Side-chain changes in an antibody Fv modelled against a PC4-domain protein

The target was a protein from the bacterial family Lacipirellulaceae that contains a transcriptional coactivator p15 (PC4) C-terminal domain, and the sequence used may cover only one domain. Its site spanned a helical stretch and the neighbouring strands and loops. All structures and binding effects described here were computed, and none was measured.

Target sequence: MSTETTKNRPAAEIRGMNGLKATIWSDSTDTGGVRYSVQIARTYRKDDQFHDTNYFGPSELLQAAHLASRAYDKIVELRAEQRQRDQDFG

Starting heavy and light variable domains: VH: QVQLQQPGAELVMPGASVKLSCKASGYTSTYLSMHWVKQRPGEGLEWIGEIIPKIGITNDNQKFKGKATLTVDKSSSTAYMQLSSLTSEDSAVYYCARGAETLDGDIPMAYWGQGTSVTVSS VL: DIQMTQSPSSLSASLGGKVTITCKASQDIRNELAWYQHKPGKGPRLLIHYASRLQPGIPSRFSGSGSGRDYSFSISNLEPVDIATYYCLQDLIQATFGAGTKLELK

A model of the two together, with the target as the first chain:
């Protein structure tokens, strides 16, 4: 048994301005379906390196809402593409 | 698909302002940024800033603060950049550019206009 | 601000040959790097995004690689239509172009 966690690759990444992004994760369910989840984060610079935070100032809130809407629409698209692949493969 | 139309040339006087346009046609999302890029004769590309039409928020290069102001008219699918207090340093080709959405993410500046040549005459 | 150092500033190469252009970022840009071709009188053309992802319709003789701060772009089997200036772009935070590389054929 490995003690290392297996890293999941994002299903999609959606960019805002000034380091804001939405990352869409996918996981298989016990019944073979797909569950999506979303992380909205802000990348910022500190000491010549970039870091991520889930805290937003007031000026970033409209972008965060924008990213949430885009992420929802992307998940709808991802589900439609999965159904098409299942039909073609199956 | 997406086409970005820009006027070919603008001749302007020093000290004046000019408002450059970029009209999008074809499939155009109001969610994606419209970018503006400057190129002086014999020089490279320089990013000016971007604006998201849906929400009107801008992200501007500090070098162009006070020089360039980005706006949009969503009803006509047209982005604008106003250049103020024109000098010979502002004589350049100005491009607009837009990203693209794909299934797994956004592509930066995938579609470009042909550029507007601004000449500031003395 | 993130600075992009693009090298070389100009290249001469033979038809059928291979060239490599590099861009170095002042800090880790997490593969948020694109490559553009620019010919006089036209808007730039996107070739590669996310360091290595080739755009649809771009010939496979164009390639990109790298990570962190260090990125490379190559053209193999050079053709006359490849005469252009090439730019890298980082867009992790804001956007910054490299200074460009002018490609000429011998």

Residues were numbered sequentially along each chain, without an antibody numbering scheme. The helical part of the site ran from target Leu62 to Glu81, while the strands and loops supplied Ala11 to Gly19, Lys21 and several residues between Thr43 and Asp52. Each variant was built on and compared with the baseline, the best design up to that point.

The first variant, with tyrosine in place of heavy Ile51 and glutamine in place of light Ile93, scored far below the baseline. Ile51 had only grazed target Met17, whereas Ile93, in CDR-L3, had rested against target Phe50. The variant could not be placed reliably on the target. A polar amide may have been a poor partner for the phenyl ring, or the bulky tyrosine may have disturbed CDR-H2.

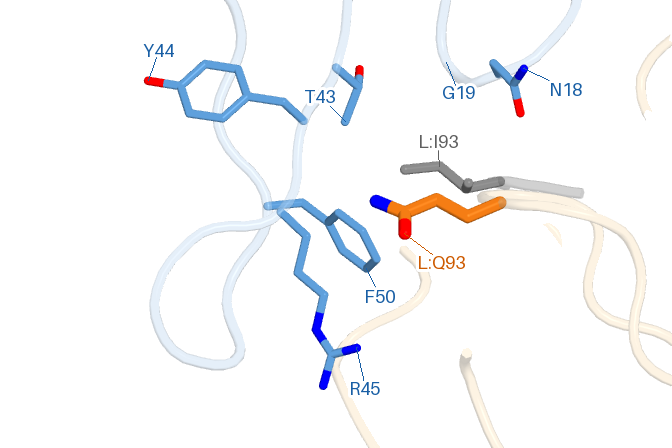
Glutamine (orange) in place of light Ile93 (gray), laid onto the baseline pose near target Thr43, Arg45 and Phe50 (blue). Throughout, dashed lines are the polar contacts of just the one model drawn; the text counts only contacts that most of the models share.

With aspartate in place of heavy Glu50 and serine in place of light Arg30, predicted binding was much weaker. Glu50 had lain against target Met17, and Arg30 had formed a salt bridge with target Asp52, despite sitting near the like charge of target Lys21. No dependable complex emerged. Both replacements were shorter and might have fallen short of these partners, and serine also lacked the charge.

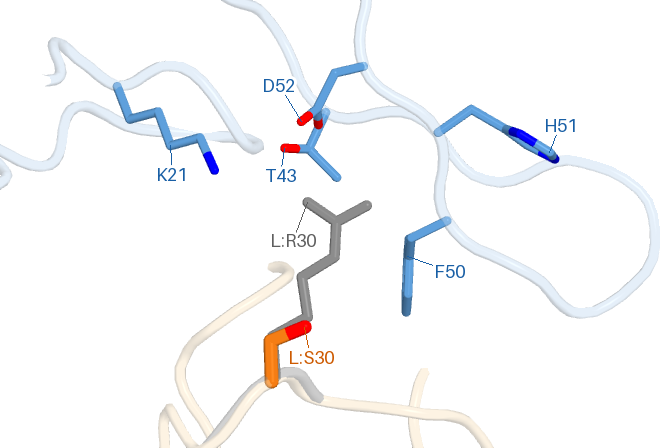
Serine in place of light Arg30, laid onto the baseline pose near target Lys21, Phe50 and Asp52.

Predicted affinity fell steeply with glutamine in place of heavy Leu103 and alanine in place of light Arg30. Leu103, in CDR-H3, had packed against Glu77, Leu78 and Glu81 of the target helix, with its backbone hydrogen-bonded to Lys74. The variant's pose was uncertain, but glutamine offered less nonpolar surface and alanine could not pair with target Asp52. Either loss might have been responsible.

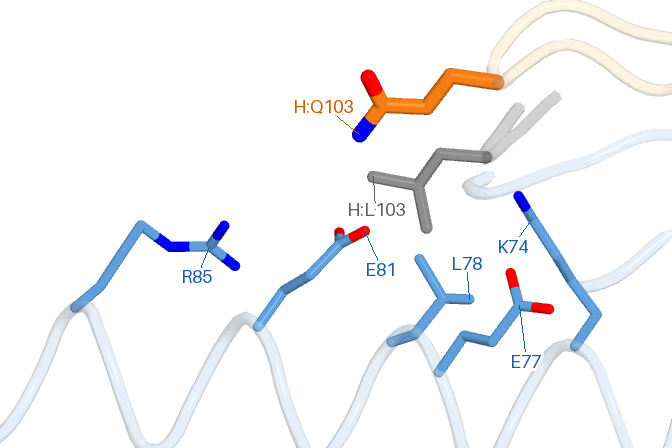
Glutamine in place of heavy Leu103, with target Lys74, Glu77, Leu78 and Glu81.

Valine in place of heavy Ile51, together with tyrosine in place of heavy Leu103, was predicted to be very harmful. The model settled on no trustworthy arrangement. A rigid ring may have fitted the patch around target Leu78 less well than leucine had, although trimming Ile51, which scarcely met the target, could have altered the support for its loop.

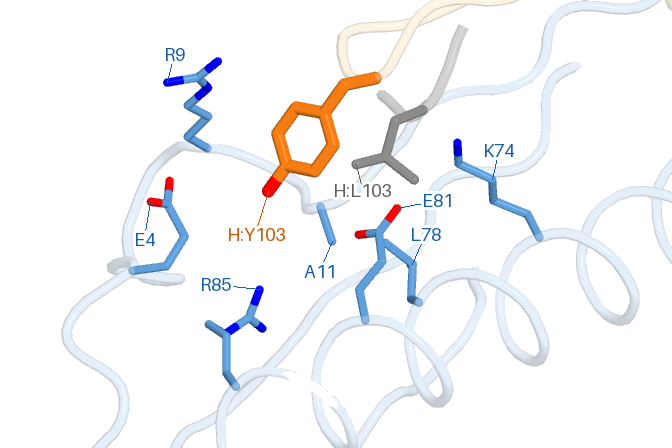
Tyrosine in place of heavy Leu103, with nearby target residues including Lys74, Leu78, Glu81 and Arg85.

A variant carrying valine in place of heavy Ile52 and glutamine in place of heavy Leu103 scored well below the baseline. Ile52 had touched both Met17 and His66, spanning the target's strand and helix, and valine offered one carbon fewer for that role. The binding geometry was again unresolved. Leu103 was a recurring suspect, but each replacement had come with a second mutation.

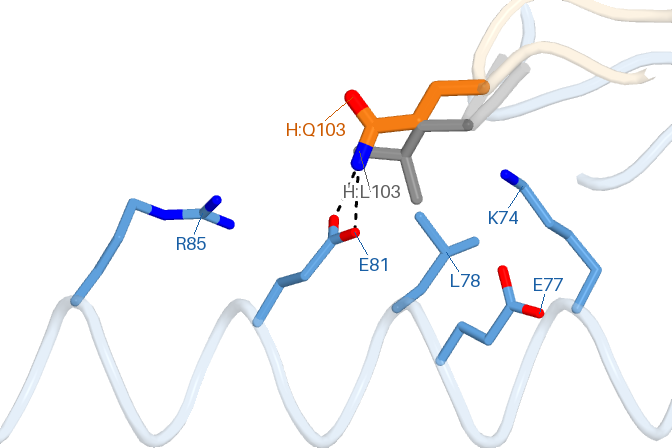
Glutamine in place of heavy Leu103 in this variant, beside target Glu77, Leu78 and Glu81.

Serine in place of heavy Glu101 was predicted to be harmless, with no clear gain. The glutamate's salt bridge with target Arg70 gave way to a hydrogen bond from serine to target Lys74. A small polar group apparently served about as well as a charge here, and the baseline was kept.

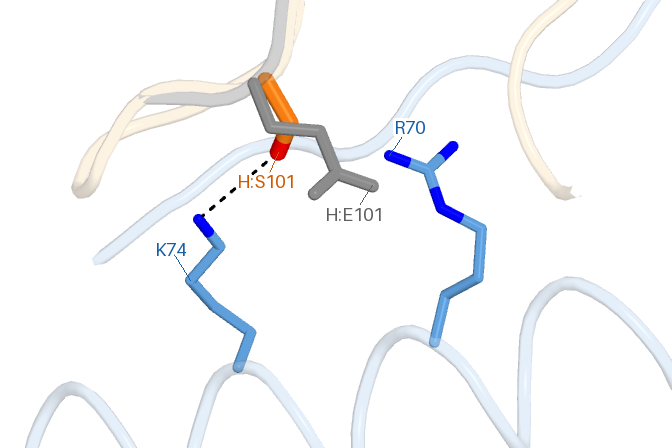
Serine in place of heavy Glu101, with target Arg70 and Lys74.

Phenylalanine in place of heavy Tyr31 made predicted binding weaker. Tyr31, in CDR-H1, had leaned on target His66 and Arg70 and hydrogen-bonded to His66 through its backbone. The variant lacked only a hydroxyl, yet gave no reliable pose. A large, wholly nonpolar ring may have suited this polar stretch of helix poorly.

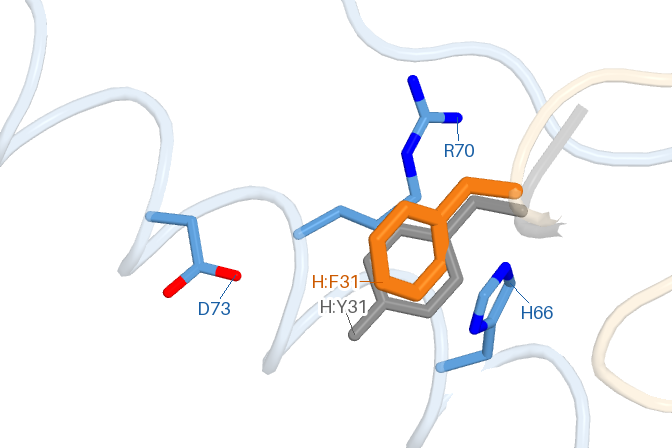
Phenylalanine in place of heavy Tyr31, with target His66, Arg70 and Asp73.

With asparagine in place of heavy Ser33 and glutamate in place of heavy Asp104, predicted affinity rose. Ser33 had merely brushed target Met17, whereas the longer asparagine hydrogen-bonded to the backbone of target Gly16. Glu104 kept the aspartate's main-chain hydrogen bond with target Glu13. Elsewhere, heavy Ile57 gained packing on Met17, heavy Glu101 gained a salt bridge with Lys74 while nearing the like charge of Glu77, and heavy Tyr31 lost its backbone bond to His66. The new bond to Gly16 was a plausible contributor, but neither mutation was tested alone. Both entered the baseline.

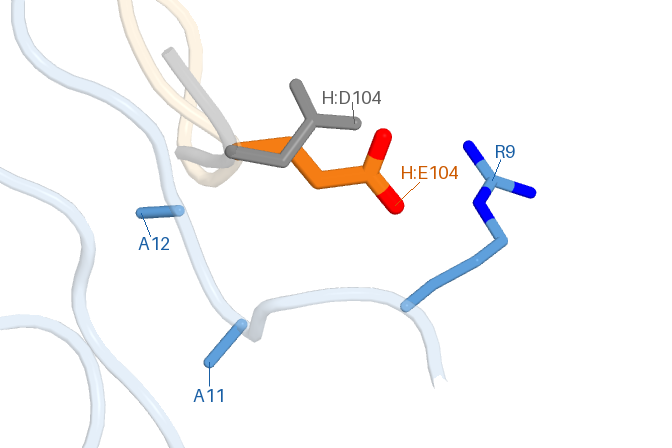
Glutamate in place of heavy Asp104, with target Arg9, Ala11 and Ala12.

Aspartate in place of heavy Tyr31 was predicted to be helpful. In the current baseline, the tyrosine had packed on target His66 and Arg70 and hydrogen-bonded to Asp73. Aspartate gave up that bond, kept the packing and restored the backbone bond to His66. Heavy Lys54 also came to rest on His66, and heavy Glu101 on Lys74. The smaller side chain may have let the loop settle better against the helix. Asp31 was carried forward.

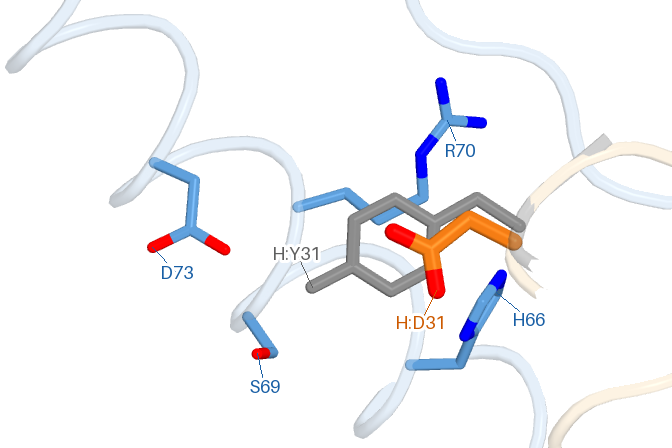
Aspartate in place of heavy Tyr31, with target His66, Ser69, Arg70 and Asp73.

Leucine in place of heavy Glu50 sent predicted affinity sharply down, and no credible complex was obtained. Glu50 had packed on target Met17, which would ordinarily welcome a leucine, so that contact did not explain the result. Together with the earlier aspartate variant, it suggested that both the reach and the polar end of glutamate might matter.

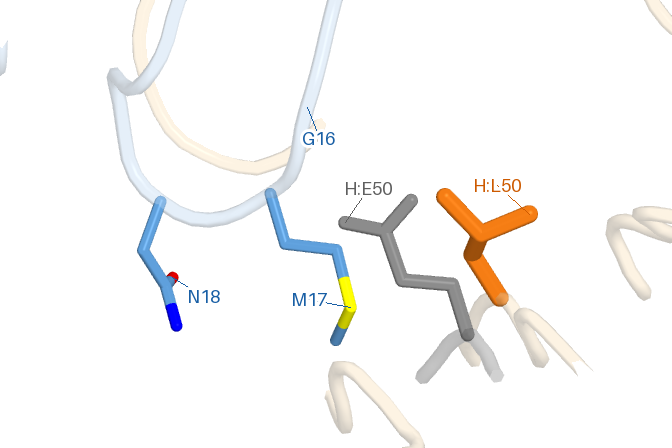
Leucine in place of heavy Glu50, with target Gly16, Met17 and Asn18.

Leucine in place of heavy Ile55 scored level with the baseline and was not retained. Isoleucine had touched target Gln63 and His66, whereas its isomer kept only His66, and heavy Glu101 no longer packed on Lys74. This CDR-H2 position seemed tolerant of a change in branching.

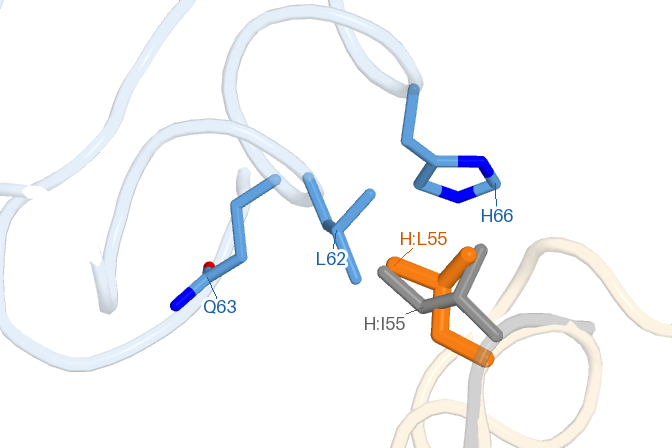
Leucine in place of heavy Ile55, with target Leu62, Gln63 and His66.

Predicted binding was essentially unchanged with isoleucine in place of heavy Pro108. Proline had hardly reached target Arg15, and isoleucine packed against it. The added contact brought no evident benefit, perhaps because it was offset by the loss of proline's rigidity in CDR-H3. The baseline stood.

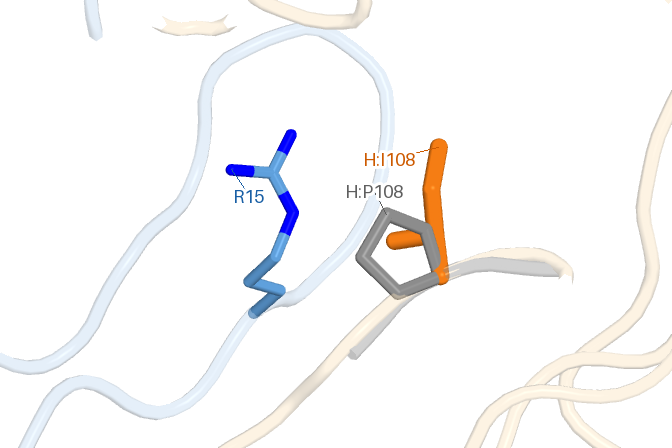
Isoleucine in place of heavy Pro108, with target Arg15.

Serine in place of heavy Glu101, combined with arginine in place of heavy Gly105, scored above the baseline. Glu101 had formed salt bridges with target Arg70 and Lys74 but lay near the acidic Glu77; serine replaced this mixture with a hydrogen bond to Lys74. Gly105 had only skimmed target Ala12, Glu13 and Lys74, whereas arginine made a salt bridge with Glu13. Light Leu92 gained a backbone bond to Arg15, although like charges now lay close at heavy Asp31 and target Asp73, and at light Arg30 and target Lys21. The serine's earlier neutrality pointed to the arginine, but that test had used a different baseline, so the credit remained uncertain. Both mutations were adopted.

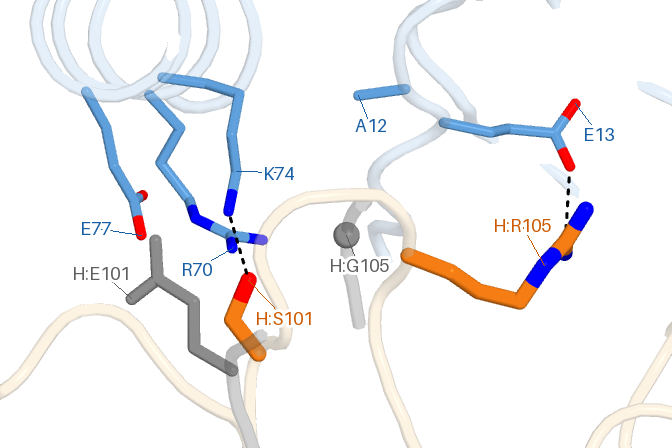
Serine in place of heavy Glu101 and arginine in place of heavy Gly105, with target Glu13, Arg70, Lys74 and Glu77.

Alanine in place of heavy Asp31 left predicted affinity about where it was. The backbone bond to target His66 and the packing on Arg70 survived, and the like-charge approach to Asp73 disappeared. Residue 31 and heavy Lys54 both stopped packing on His66, while light Gln27 gained contact with target Asp48. These changes may have cancelled out, and Asp31 stayed.

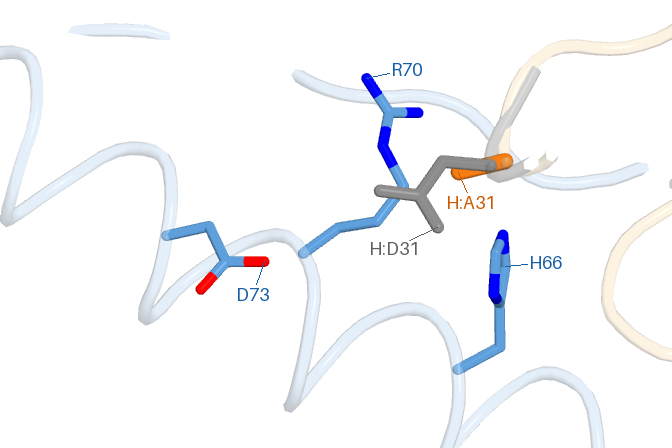
Alanine in place of heavy Asp31, with target His66, Arg70 and Asp73.

Serine in place of heavy Asp31 was predicted to be harmless, though not helpful enough to keep. Like alanine, it preserved the backbone bond to target His66 and the contact with Arg70, and shed both the unfavourable charge and the packing of residues 31 and 54 on His66. Aspartate's advantage over tyrosine therefore probably owed more to size than to charge.

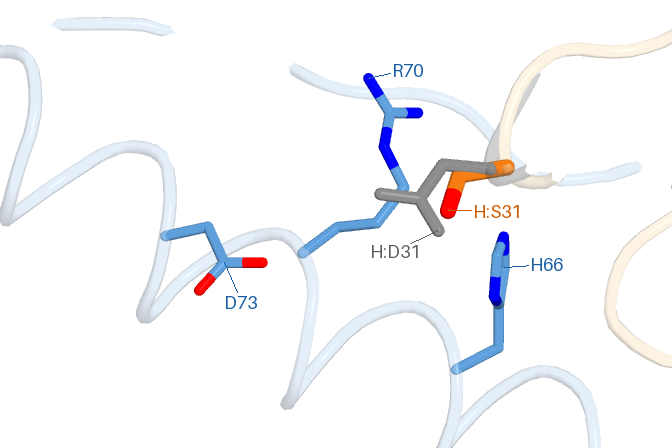
Serine in place of heavy Asp31, with target His66, Arg70 and Asp73.

Histidine in place of light Asp28 made no appreciable difference to predicted binding, and the baseline was retained. Both side chains made only glancing contact with target Phe50, so this CDR-L1 position probably lay too far to the edge for its chemistry to count.

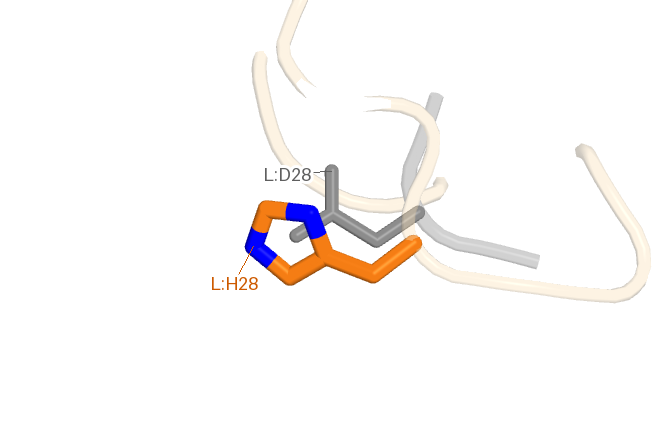
Histidine in place of light Asp28, with no target residue close enough to be drawn.

The best design overall carried heavy Asp31, Asn33, Ser101, Glu104 and Arg105 with the original light chain. Its predicted binding was far stronger than that of the starting design, and its interface was modelled with confidence.

Final sequences: VH: QVQLQQPGAELVMPGASVKLSCKASGYTSTDLNMHWVKQRPGEGLEWIGEIIPKIGITNDNQKFKGKATLTVDKSSSTAYMQLSSLTSEDSAVYYCARGASTLERDIPMAYWGQGTSVTVSS VL: DIQMTQSPSSLSASLGGKVTITCKASQDIRNELAWYQHKPGKGPRLLIHYASRLQPGIPSRFSGSGSGRDYSFSISNLEPVDIATYYCLQDLIQATFGAGTKLELK

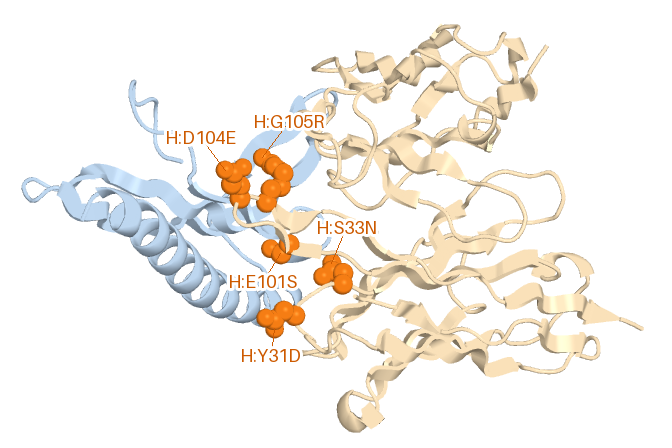
The final complex, with the target in pale blue, the binder in pale orange and the side chains that differ from the start as orange spheres.

Taken together, the predictions favoured a binder that gripped the target's helix and strands at once. Heavy Ile52, Ile55 and Ile57 supplied aliphatic surface for Met17, Leu62, Gln63 and His66, heavy Leu103 covered the patch around Leu78, and light Ile2, Leu92 and Ile93 gathered around Phe50. The strand from Glu13 to Gly16 took hydrogen bonds to its backbone from heavy Asn33, Glu104 and Asp106. Opposite charges paired heavy Arg105 with Glu13, heavy Asp106 with Arg70, light Glu32 and Asp91 with Arg15, and light Arg30 with Asp52. A small residue was preferred at heavy 31, serine sufficed at heavy 101, and heavy 55, heavy 108 and light 28 tolerated the changes tried.

The clearest choices to avoid were an aromatic ring at heavy 31, especially phenylalanine, and leucine in place of heavy Glu50. The predictions also argued for preserving heavy Ile51, Ile52 and Leu103 and light Arg30 and Ile93, although that evidence came only from paired mutations whose poses were uncertain.